Interviewer: The target is a DUF5026 domain-containing protein from Lachnospiraceae.

Target sequence: MLIIRNPTNVFDVNEVHRGTLIYAKHKTWSDPEMGFVVSVTGNKLIVQYPPRIGNVTNHFFVYADEVANGDWEIRYSNDLQVISKHPDGGE

Starting binder: MKLKGLSKKEEEKYIKLGAEFLRRVRKKYFEEYADITINYYLKNKDKYPYKRGGKLEIKLPEKLAKKAEKIAKKIEKELKEFLKEQ

This is the structural model for those sequences.
Amino acid sequence: MLIIRNPTNVFDVNEVHRGTLIYAKHKTWSDPEMGFVVSVTGNKLIVQYPPRIGNVTNHFFVYADEVANGDWEIRYSNDLQVISKHPDGGE
Amino acid sequence: MKLKGLSKKEEEKYIKLGAEFLRRVRKKYFEEYADITINYYLKNKDKYPYKRGGKLEIKLPEKLAKKAEKIAKKIEKELKEFLKEQ
Repeated sequence: MLIIRNPTNVFDVNEVHRGTLIYAKHKTWSDPEMGFVVSVTGNKLIVQYPPRIGNVTNHFFVYADEVANGDWEIRYSNDLQVISKHPDGGE
Repeated sequence: MKLKGLSKKEEEKYIKLGAEFLRRVRKKYFEEYADITINYYLKNKDKYPYKRGGKLEIKLPEKLAKKAEKIAKKIEKELKEFLKEQ
């Protein structure tokens, strides 16, 4: 599972780490973004999407509480072969 | 709700292509480009408060921007070569 649910929602470091590929859409976005996790803390992923032009870098932040609240649709992969999904809506 | 714009099969293909490209540029991307940009963000969090959705454009100061742009151009060249191979 992408997150561990308990009194405080956090990301599972066995599932997501620096270098994880993320393809994700926040519910308020028009389109998804694909990027690579550049930093993981317990409750936040920082995802950078390449490339950019000029002196601006583009990031999006995924908070574990937002994921728990259902604000995100996420695909992710660590081995570049198996693609995992959250929410896991295989029903 | 499905991700907009792509079928499930198209999404998997797109993600796998992105992953293969990352393998090609991993050292330049993570050991050079990403470190410059993420270290700047971490030292300057007060300029970039959290917003709903978490999407953010981070403007680098000129010295760091020139360094990052040099690396980004190399990565962009490798992307063009990668796409020609596909």

Structures and outcomes alike are computed rather than measured, with each effect judged from a predicted interface.

The first trial is L3F+L22M+G54E+E69L. Binder Leu22 rests on target Phe36 and binder Glu69 on target Gly54, while the binder's Leu3 and Gly54 make little contact. What happens?

Designer: The set is predicted to strengthen binding and is kept. Phe3 reaches target Tyr23 and Pro32, Met22 spreads over target Leu21, Gly35 and Phe36, and Leu69 adds a backbone hydrogen bond with target Gly54. Better nonpolar coverage probably helps, though no single mutation can take the credit.

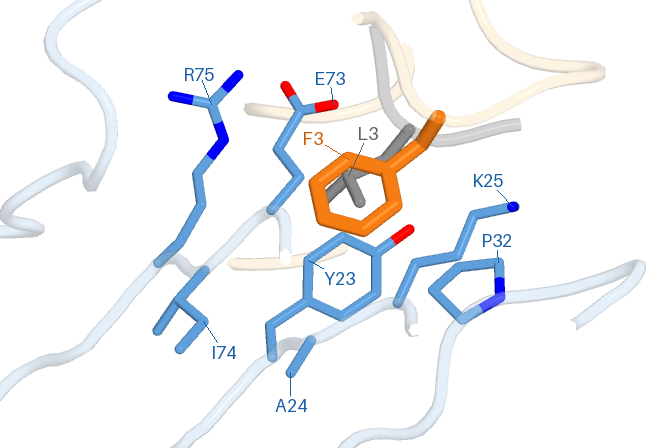
L3F near target Tyr23 and Pro32, with the old side chain gray, the new one orange and target residues blue. Each close-up shows one of several predicted models, with close polar atoms joined by dashes; the text goes by what most predictions agree on, which may be fewer bonds.

Interviewer: Building on that, what about Y14F+F30Y+E57V+L69Q? Binder Phe30 lies against target Phe36 and Pro50, and binder Glu57 hydrogen-bonds to target Tyr49.

Designer: This is expected to reduce affinity and is dropped. Tyr30 bonds to the backbone of target Gln48 and Tyr49 but leaves Pro50, while Val57 and Gln69 lack their predecessors' hydrogen bonds. Those losses may outweigh the gains.

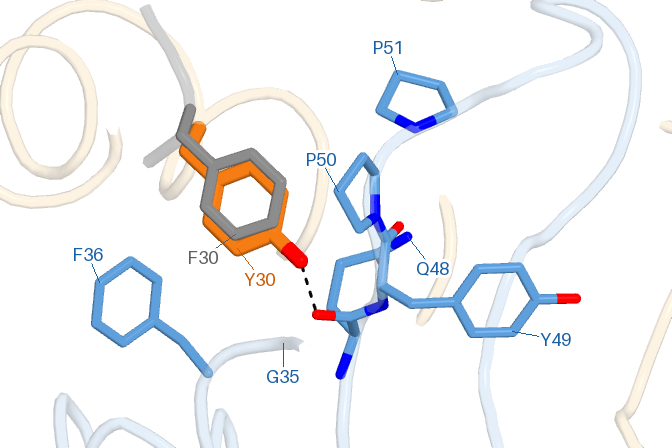
F30Y beside target Phe36, Gln48 and Tyr49.

Interviewer: And L6I+L56A? Binder Leu6 has no lasting contact, while Leu56, in the binder's strand, leans on target Phe61.

Designer: The pair is predicted to destabilize the complex. Ala56 still pairs with the target backbone and touches target His59, but misses Phe61. A methyl group is probably too short to cover that ring.

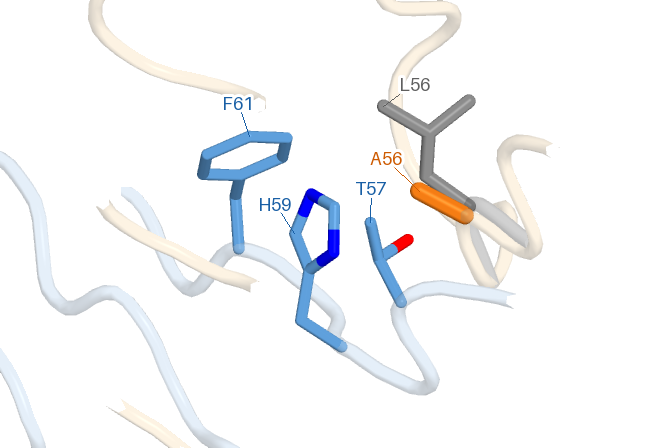
L56A with target Thr57, His59 and Phe61.

Interviewer: Next comes K27E+A34Y+E57T. In the binder's first helix, Lys27 is clear of the target and Ala34 touches target Gln48. Binder Glu57 contacts target Tyr49 and Val56.

Designer: This is expected to enhance affinity and becomes the best design so far. Tyr34 spans target Phe36, Val38, Gln48 and Pro51, and binder Thr57 hydrogen-bonds to target Asn58. The ring plausibly fills space that alanine leaves empty, and threonine generally suits strands, so either could contribute.

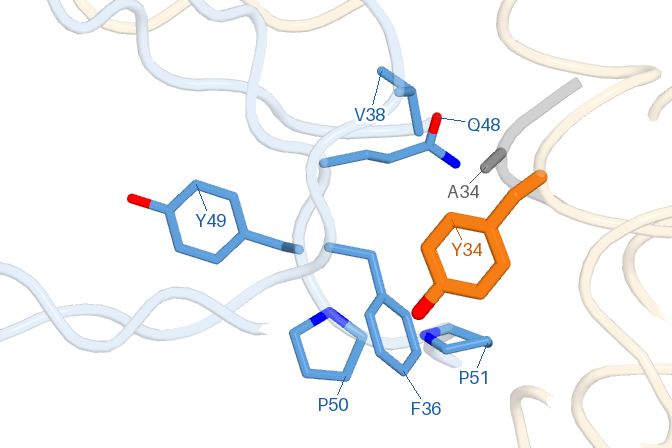
A34Y among target Phe36, Val38, Gln48 and Pro51.

Interviewer: Y34L+L60A changes that tyrosine along with binder Leu60, which touches target Asn55 and Thr57 and pairs with Asn55's backbone. What follows?

Designer: It is predicted to weaken binding greatly. Leu34 keeps target Val38 and Gln48 but loses Phe36 and Pro51, and Ala60 disengages. Shrinking both side chains likely loosens the helix and the end of the strand together.

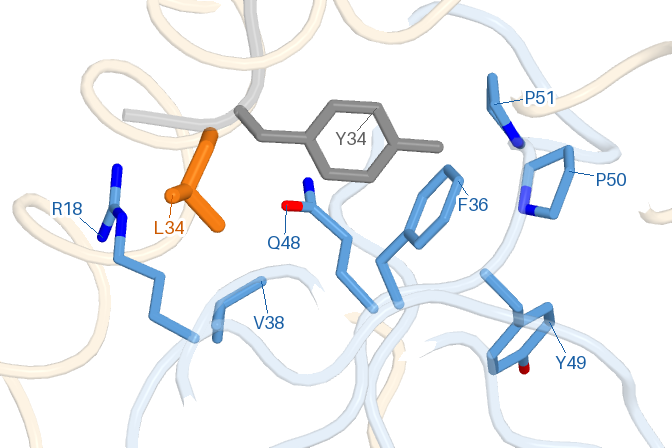
Y34L near target Phe36, Val38 and Gln48.

Interviewer: What of Y14E+V25I? Both sit in the binder's first helix, where Tyr14 grazes target Tyr23 and Val25 grazes target Phe36.

Designer: The pair is predicted to stabilize the complex and is carried forward. Glu14 makes no lasting contact and Ile25 still only brushes Phe36, so their own contacts don't explain it. Elsewhere, binder Phe3 gains target Met34 and binder Tyr41 gains target Ile46.

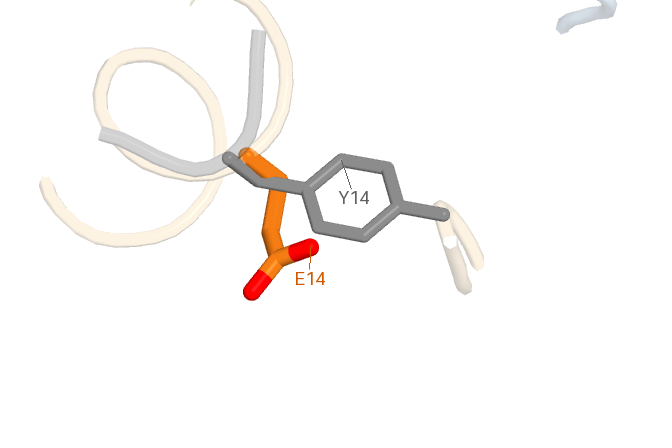
Y14E, with no target residue close enough to draw.

Interviewer: Now R26K+A65E. Binder Arg26 hydrogen-bonds to the backbone of target Gly19 and Asn78 and lies against Phe36 and Leu80. Binder Ala65, in the second helix, touches target Asn55.

Designer: This is expected to reduce affinity sharply. Lys26 keeps Gly19 and Phe36 but loses Asn78 and Leu80, and Glu65 leaves Asn55. Lysine probably cannot bridge the target's loops as arginine's broad guanidinium group does, although A65E may share the blame.

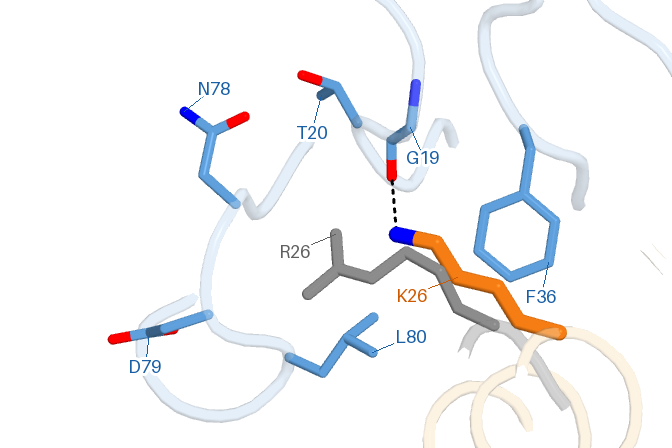
R26K with target Gly19, Phe36, Asn78 and Leu80.

Interviewer: How about F3V+D35W+I38Y+Y41F? Binder Phe3 covers target Tyr23, Pro32 and Met34, and binder Asp35 forms a salt bridge with target Arg18. Binder Ile38 meets target Val38, and binder Tyr41 meets target Ile46 and Phe61.

Designer: Together they are predicted to destabilize the complex severely. Val3 leaves its patch, and Trp35 touches Arg18 without pairing with its charge. Tyr38 and Phe41 both add target His59, which apparently cannot compensate.

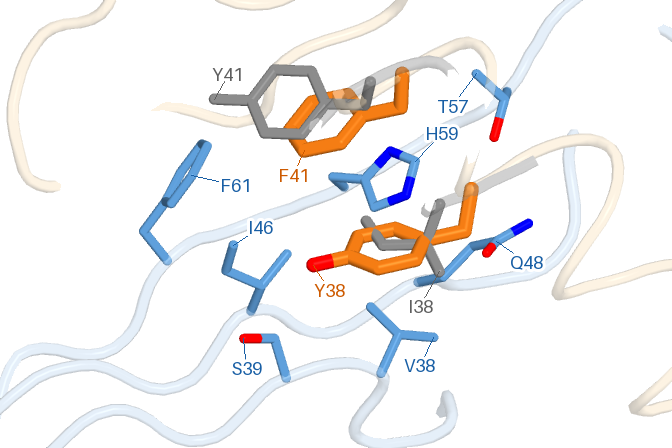
I38Y+Y41F near target Val38, Ile46, His59 and Phe61.

Interviewer: R26K+T37I alters the bridging arginine and binder Thr37, which hydrogen-bonds to target Gln48 and touches target Thr57. How does it fare?

Designer: It is predicted to weaken binding substantially. Lys26 again lets go of target Asn78 and Leu80, while Ile37 sits against Gln48 with no hydroxyl to offer. Either missing hydrogen bond could matter.

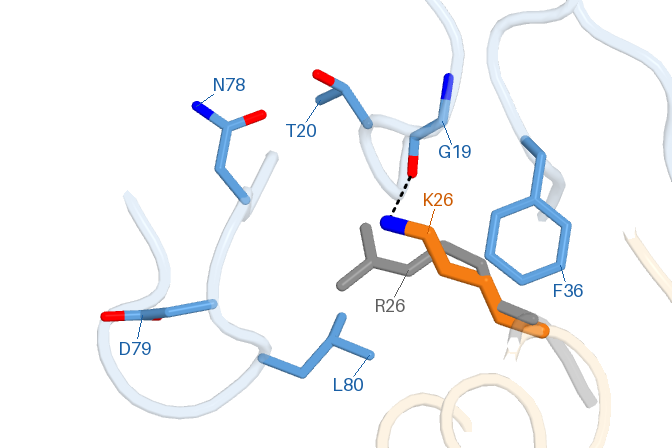
R26K beside target Gly19, Asn78 and Leu80.

Interviewer: And T37I+D46E? That changes the same threonine next to target Gln48, plus binder Asp46, which has no regular partner on the target.

Designer: This is expected to reduce affinity greatly. Ile37 keeps its packing but loses the hydrogen bond. Since Glu46 is a conservative change and stays out of contact, T37I is the likelier cause, though it is not tested alone.

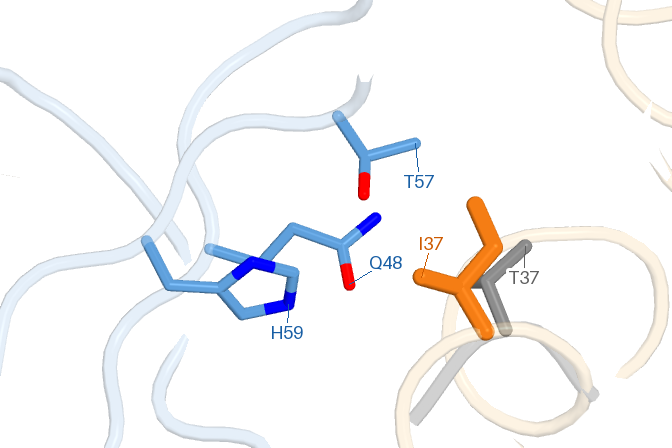
T37I with target Gln48, Thr57 and His59.

Interviewer: What does R26K+D35K do? Binder Arg26 links target Gly19 and Asn78, and binder Asp35 pairs with target Arg18.

Designer: It is predicted to destabilize the complex markedly. Lys26 bonds to Gly19 but not Asn78, and Lys35 finds no steady partner. Placing a positive charge near Arg18 probably compounds the loss of the bridge between loops.

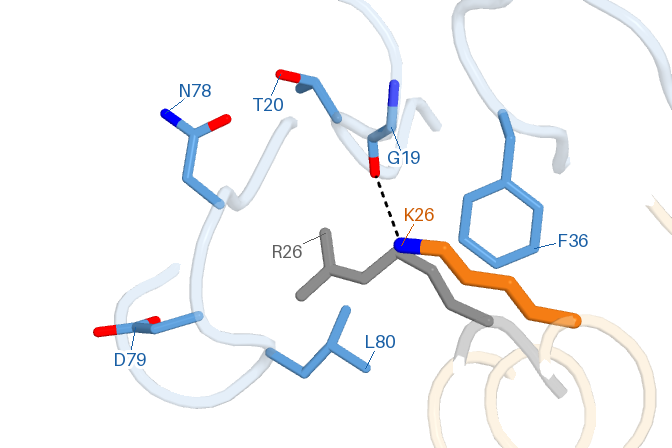
R26K near target Gly19, Phe36 and Asn78.

Interviewer: Take R26K+L56P+T57S. Besides the arginine, it changes binder Leu56, which pairs with the backbone of target His59, and binder Thr57, which contacts target Val56 and Asn58.

Designer: The combination is predicted to weaken binding sharply. The binder shifts position, Lys26 retains only target Phe36, and Ser57 loses contact. Pro56 still touches target His59 and Phe61, but its backbone hydrogen bonds are gone. Proline lacks an amide hydrogen, which likely disrupts the strand pairing.

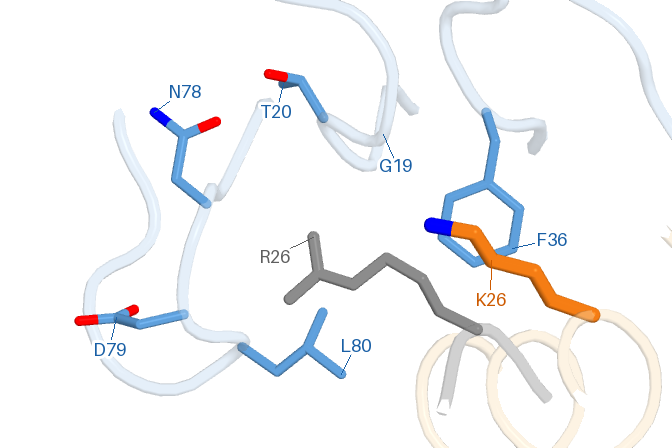
R26K alongside target Gly19, Phe36 and Leu80.

Interviewer: Then K4A+F30H+I38V+L56K? Binder Lys4 touches target Asp31, and binder Phe30 now lies on target Arg18, Gly19 and Phe36. Binder Ile38 and Leu56 meet target Val38 and Phe61, respectively.

Designer: These are expected to reduce affinity by a wide margin. His30 keeps only Phe36, and Lys56 keeps its backbone pairing but loses Phe61. Binder Ala4 moves to target Pro32, and binder Val38 to target Gln48 and His59. Poorer hydrophobic packing at several sites is a plausible cause.

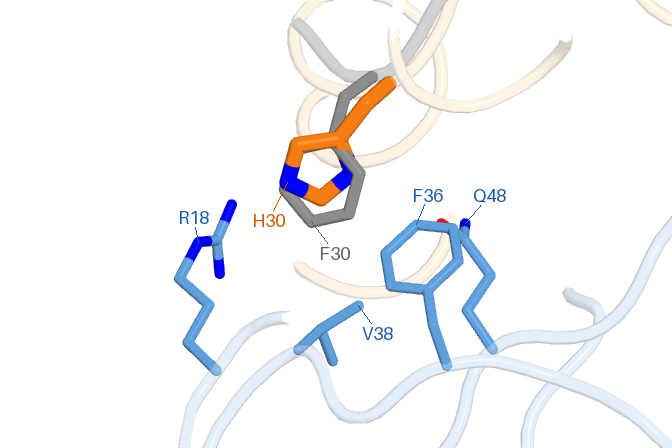
F30H near target Arg18 and Phe36, with the old binder laid onto the new pose.

Interviewer: What about R23M+F30I+R52A+L69M? Along with Phe30, it changes binder Arg52, which forms salt bridges with target Asp65 and Glu66. Binder Arg23 and Leu69 touch target Leu80 and Gly54, respectively.

Designer: This is predicted to weaken binding. Both methionines broaden their contacts, but Ile30 holds only target Phe36, and Ala52 cannot form salt bridges. Losing the ring and the charge may cost more than the methionines return.

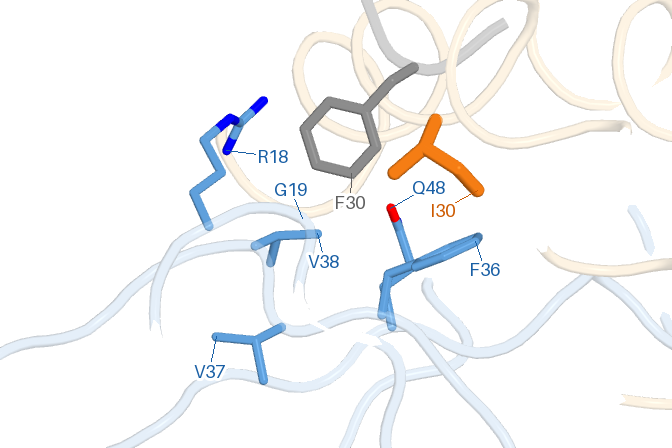
F30I with target Arg18, Gly19 and Phe36.

Interviewer: Next is I15L+D35K+A65E. Binder Ile15 rests on target Tyr23 and Arg75, while binder Asp35 and Ala65 meet target Arg18 and Asn55, respectively.

Designer: The set is predicted to destabilize the complex greatly. Leu15 keeps its neighbours and adds target Ile83, but Lys35 loses the salt bridge and Glu65 merely skims target Val56. The charge changes therefore look the more likely culprits.

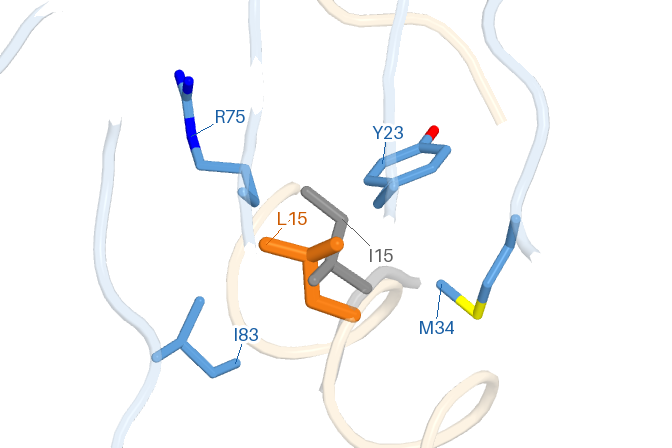
I15L among target Tyr23, Arg75 and Ile83.

Interviewer: And E12W+A19M+T37S? Binder Glu12 forms a salt bridge with target Arg75, binder Ala19 lightly brushes the patch around target Leu80, and binder Thr37 bonds to target Gln48.

Designer: This is expected to reduce affinity. Trp12 and Met19 both pack against target Arg75 and Ile83, with Met19 also covering Leu21 and Leu80. Yet the Glu12 salt bridge goes, and Ser37 misses Gln48 despite its hydroxyl. Threonine's methyl group may help aim that hydrogen bond.

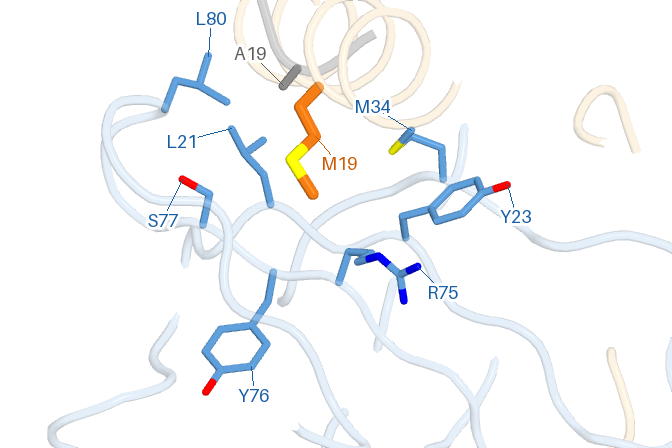
A19M near target Leu21, Arg75, Tyr76 and Leu80.

Interviewer: How does F3M+Y34A+E54D+K55T fare? Binder Phe3 covers the patch at target Tyr23, and binder Tyr34 the one at target Phe36. Binder Glu54 hardly makes contact, while Lys55 lies on target Trp29 and pairs with target Glu33.

Designer: It is predicted to weaken binding severely. Met3 loses target Met34, Ala34 retains only target Val38, and Asp54 stays peripheral. Thr55 touches target Trp29 and Tyr49 but forms no salt bridge. Lost aromatic packing and charge pairing probably add up.

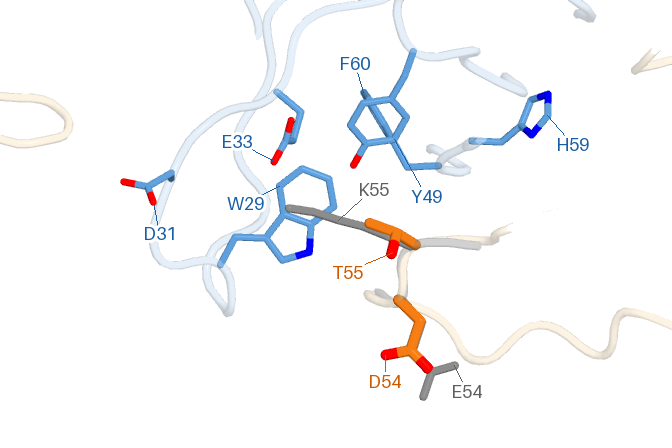
K55T+E54D with target Trp29, Glu33, Tyr49 and Phe60.

Interviewer: What of F3L+R26S+L56V+L60I? Among their contacts, binder Phe3, Arg26, Leu56 and Leu60 reach target Met34, Asn78, Phe61 and Thr57, respectively.

Designer: This is expected to reduce affinity steeply. Ser26 makes no lasting contact, Leu3 loses Met34 and Ile60 loses target Thr57, while Val56 preserves strand pairing and Phe61. Removing the arginine is the biggest change in contacts and may matter most.

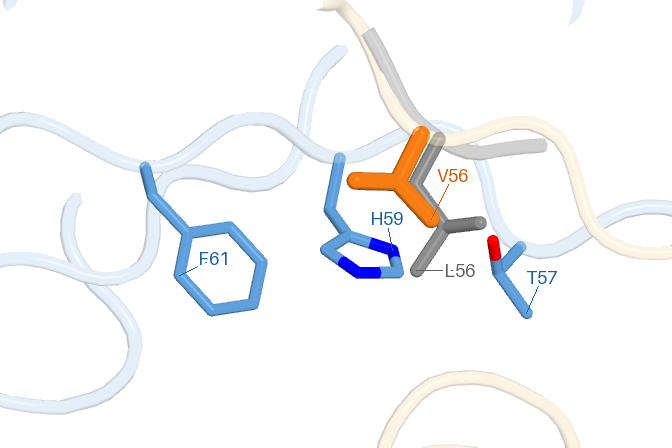
L56V beside target Thr57, His59 and Phe61.

Interviewer: Which design is best overall?

Designer: The one combining L3F+L22M+G54E+E69L, K27E+A34Y+E57T and Y14E+V25I. Together these are predicted to strengthen binding greatly over the start, and the interface is modelled with confidence.

Final binder: MKFKGLSKKEEEKEIKLGAEFMRRIREKYFEEYYDITINYYLKNKDKYPYKRGEKLTIKLPEKLAKKALKIAKKIEKELKEFLKEQ

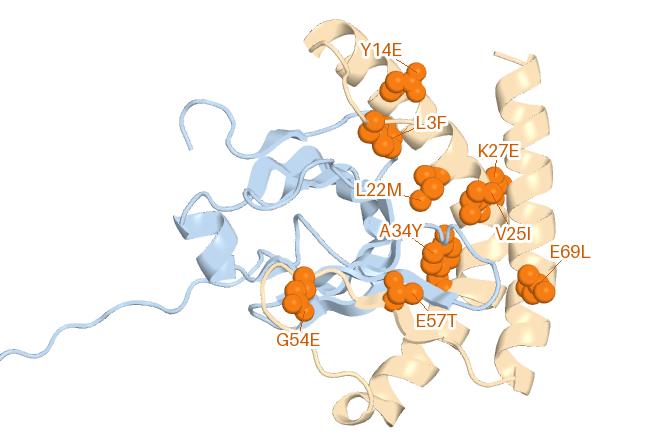
The final complex, with the target pale blue, the binder pale orange and side chains that differ from the start as orange spheres.

Interviewer: So what does this target want from a binder?

Designer: The predictions favor large hydrophobic side chains over its nonpolar patches: binder Met22, Phe30 and Tyr34 around target Phe36, and binder Phe3 on target Tyr23, Pro32 and Met34. They also favor backbone pairing from binder Leu56, Ile58 and Leu60 to target His59, Thr57 and Asn55, with enough bulk at binder position 56 to reach target Phe61.

Around that core, the preferred polar groups are specific. Binder Arg26 bridges the backbones of target Gly19 and Asn78, and binder Thr37 bonds to target Gln48. Acidic binder residues 12 and 35 face target Arg75 and Arg18, while basic binder residues 52 and 55 meet the target's Asp65–Glu66 pair and Glu33.

Because the mutations come in groups, each preference is an inference. Still, the predictions argue against replacing binder Arg26, even with lysine, or Thr37, even with serine. They also disfavor shrinking Phe3 or Tyr34, removing the negative charge at 35, and putting proline at 56 or glutamate at 65. In these trials, extra packing elsewhere does not make up for such changes.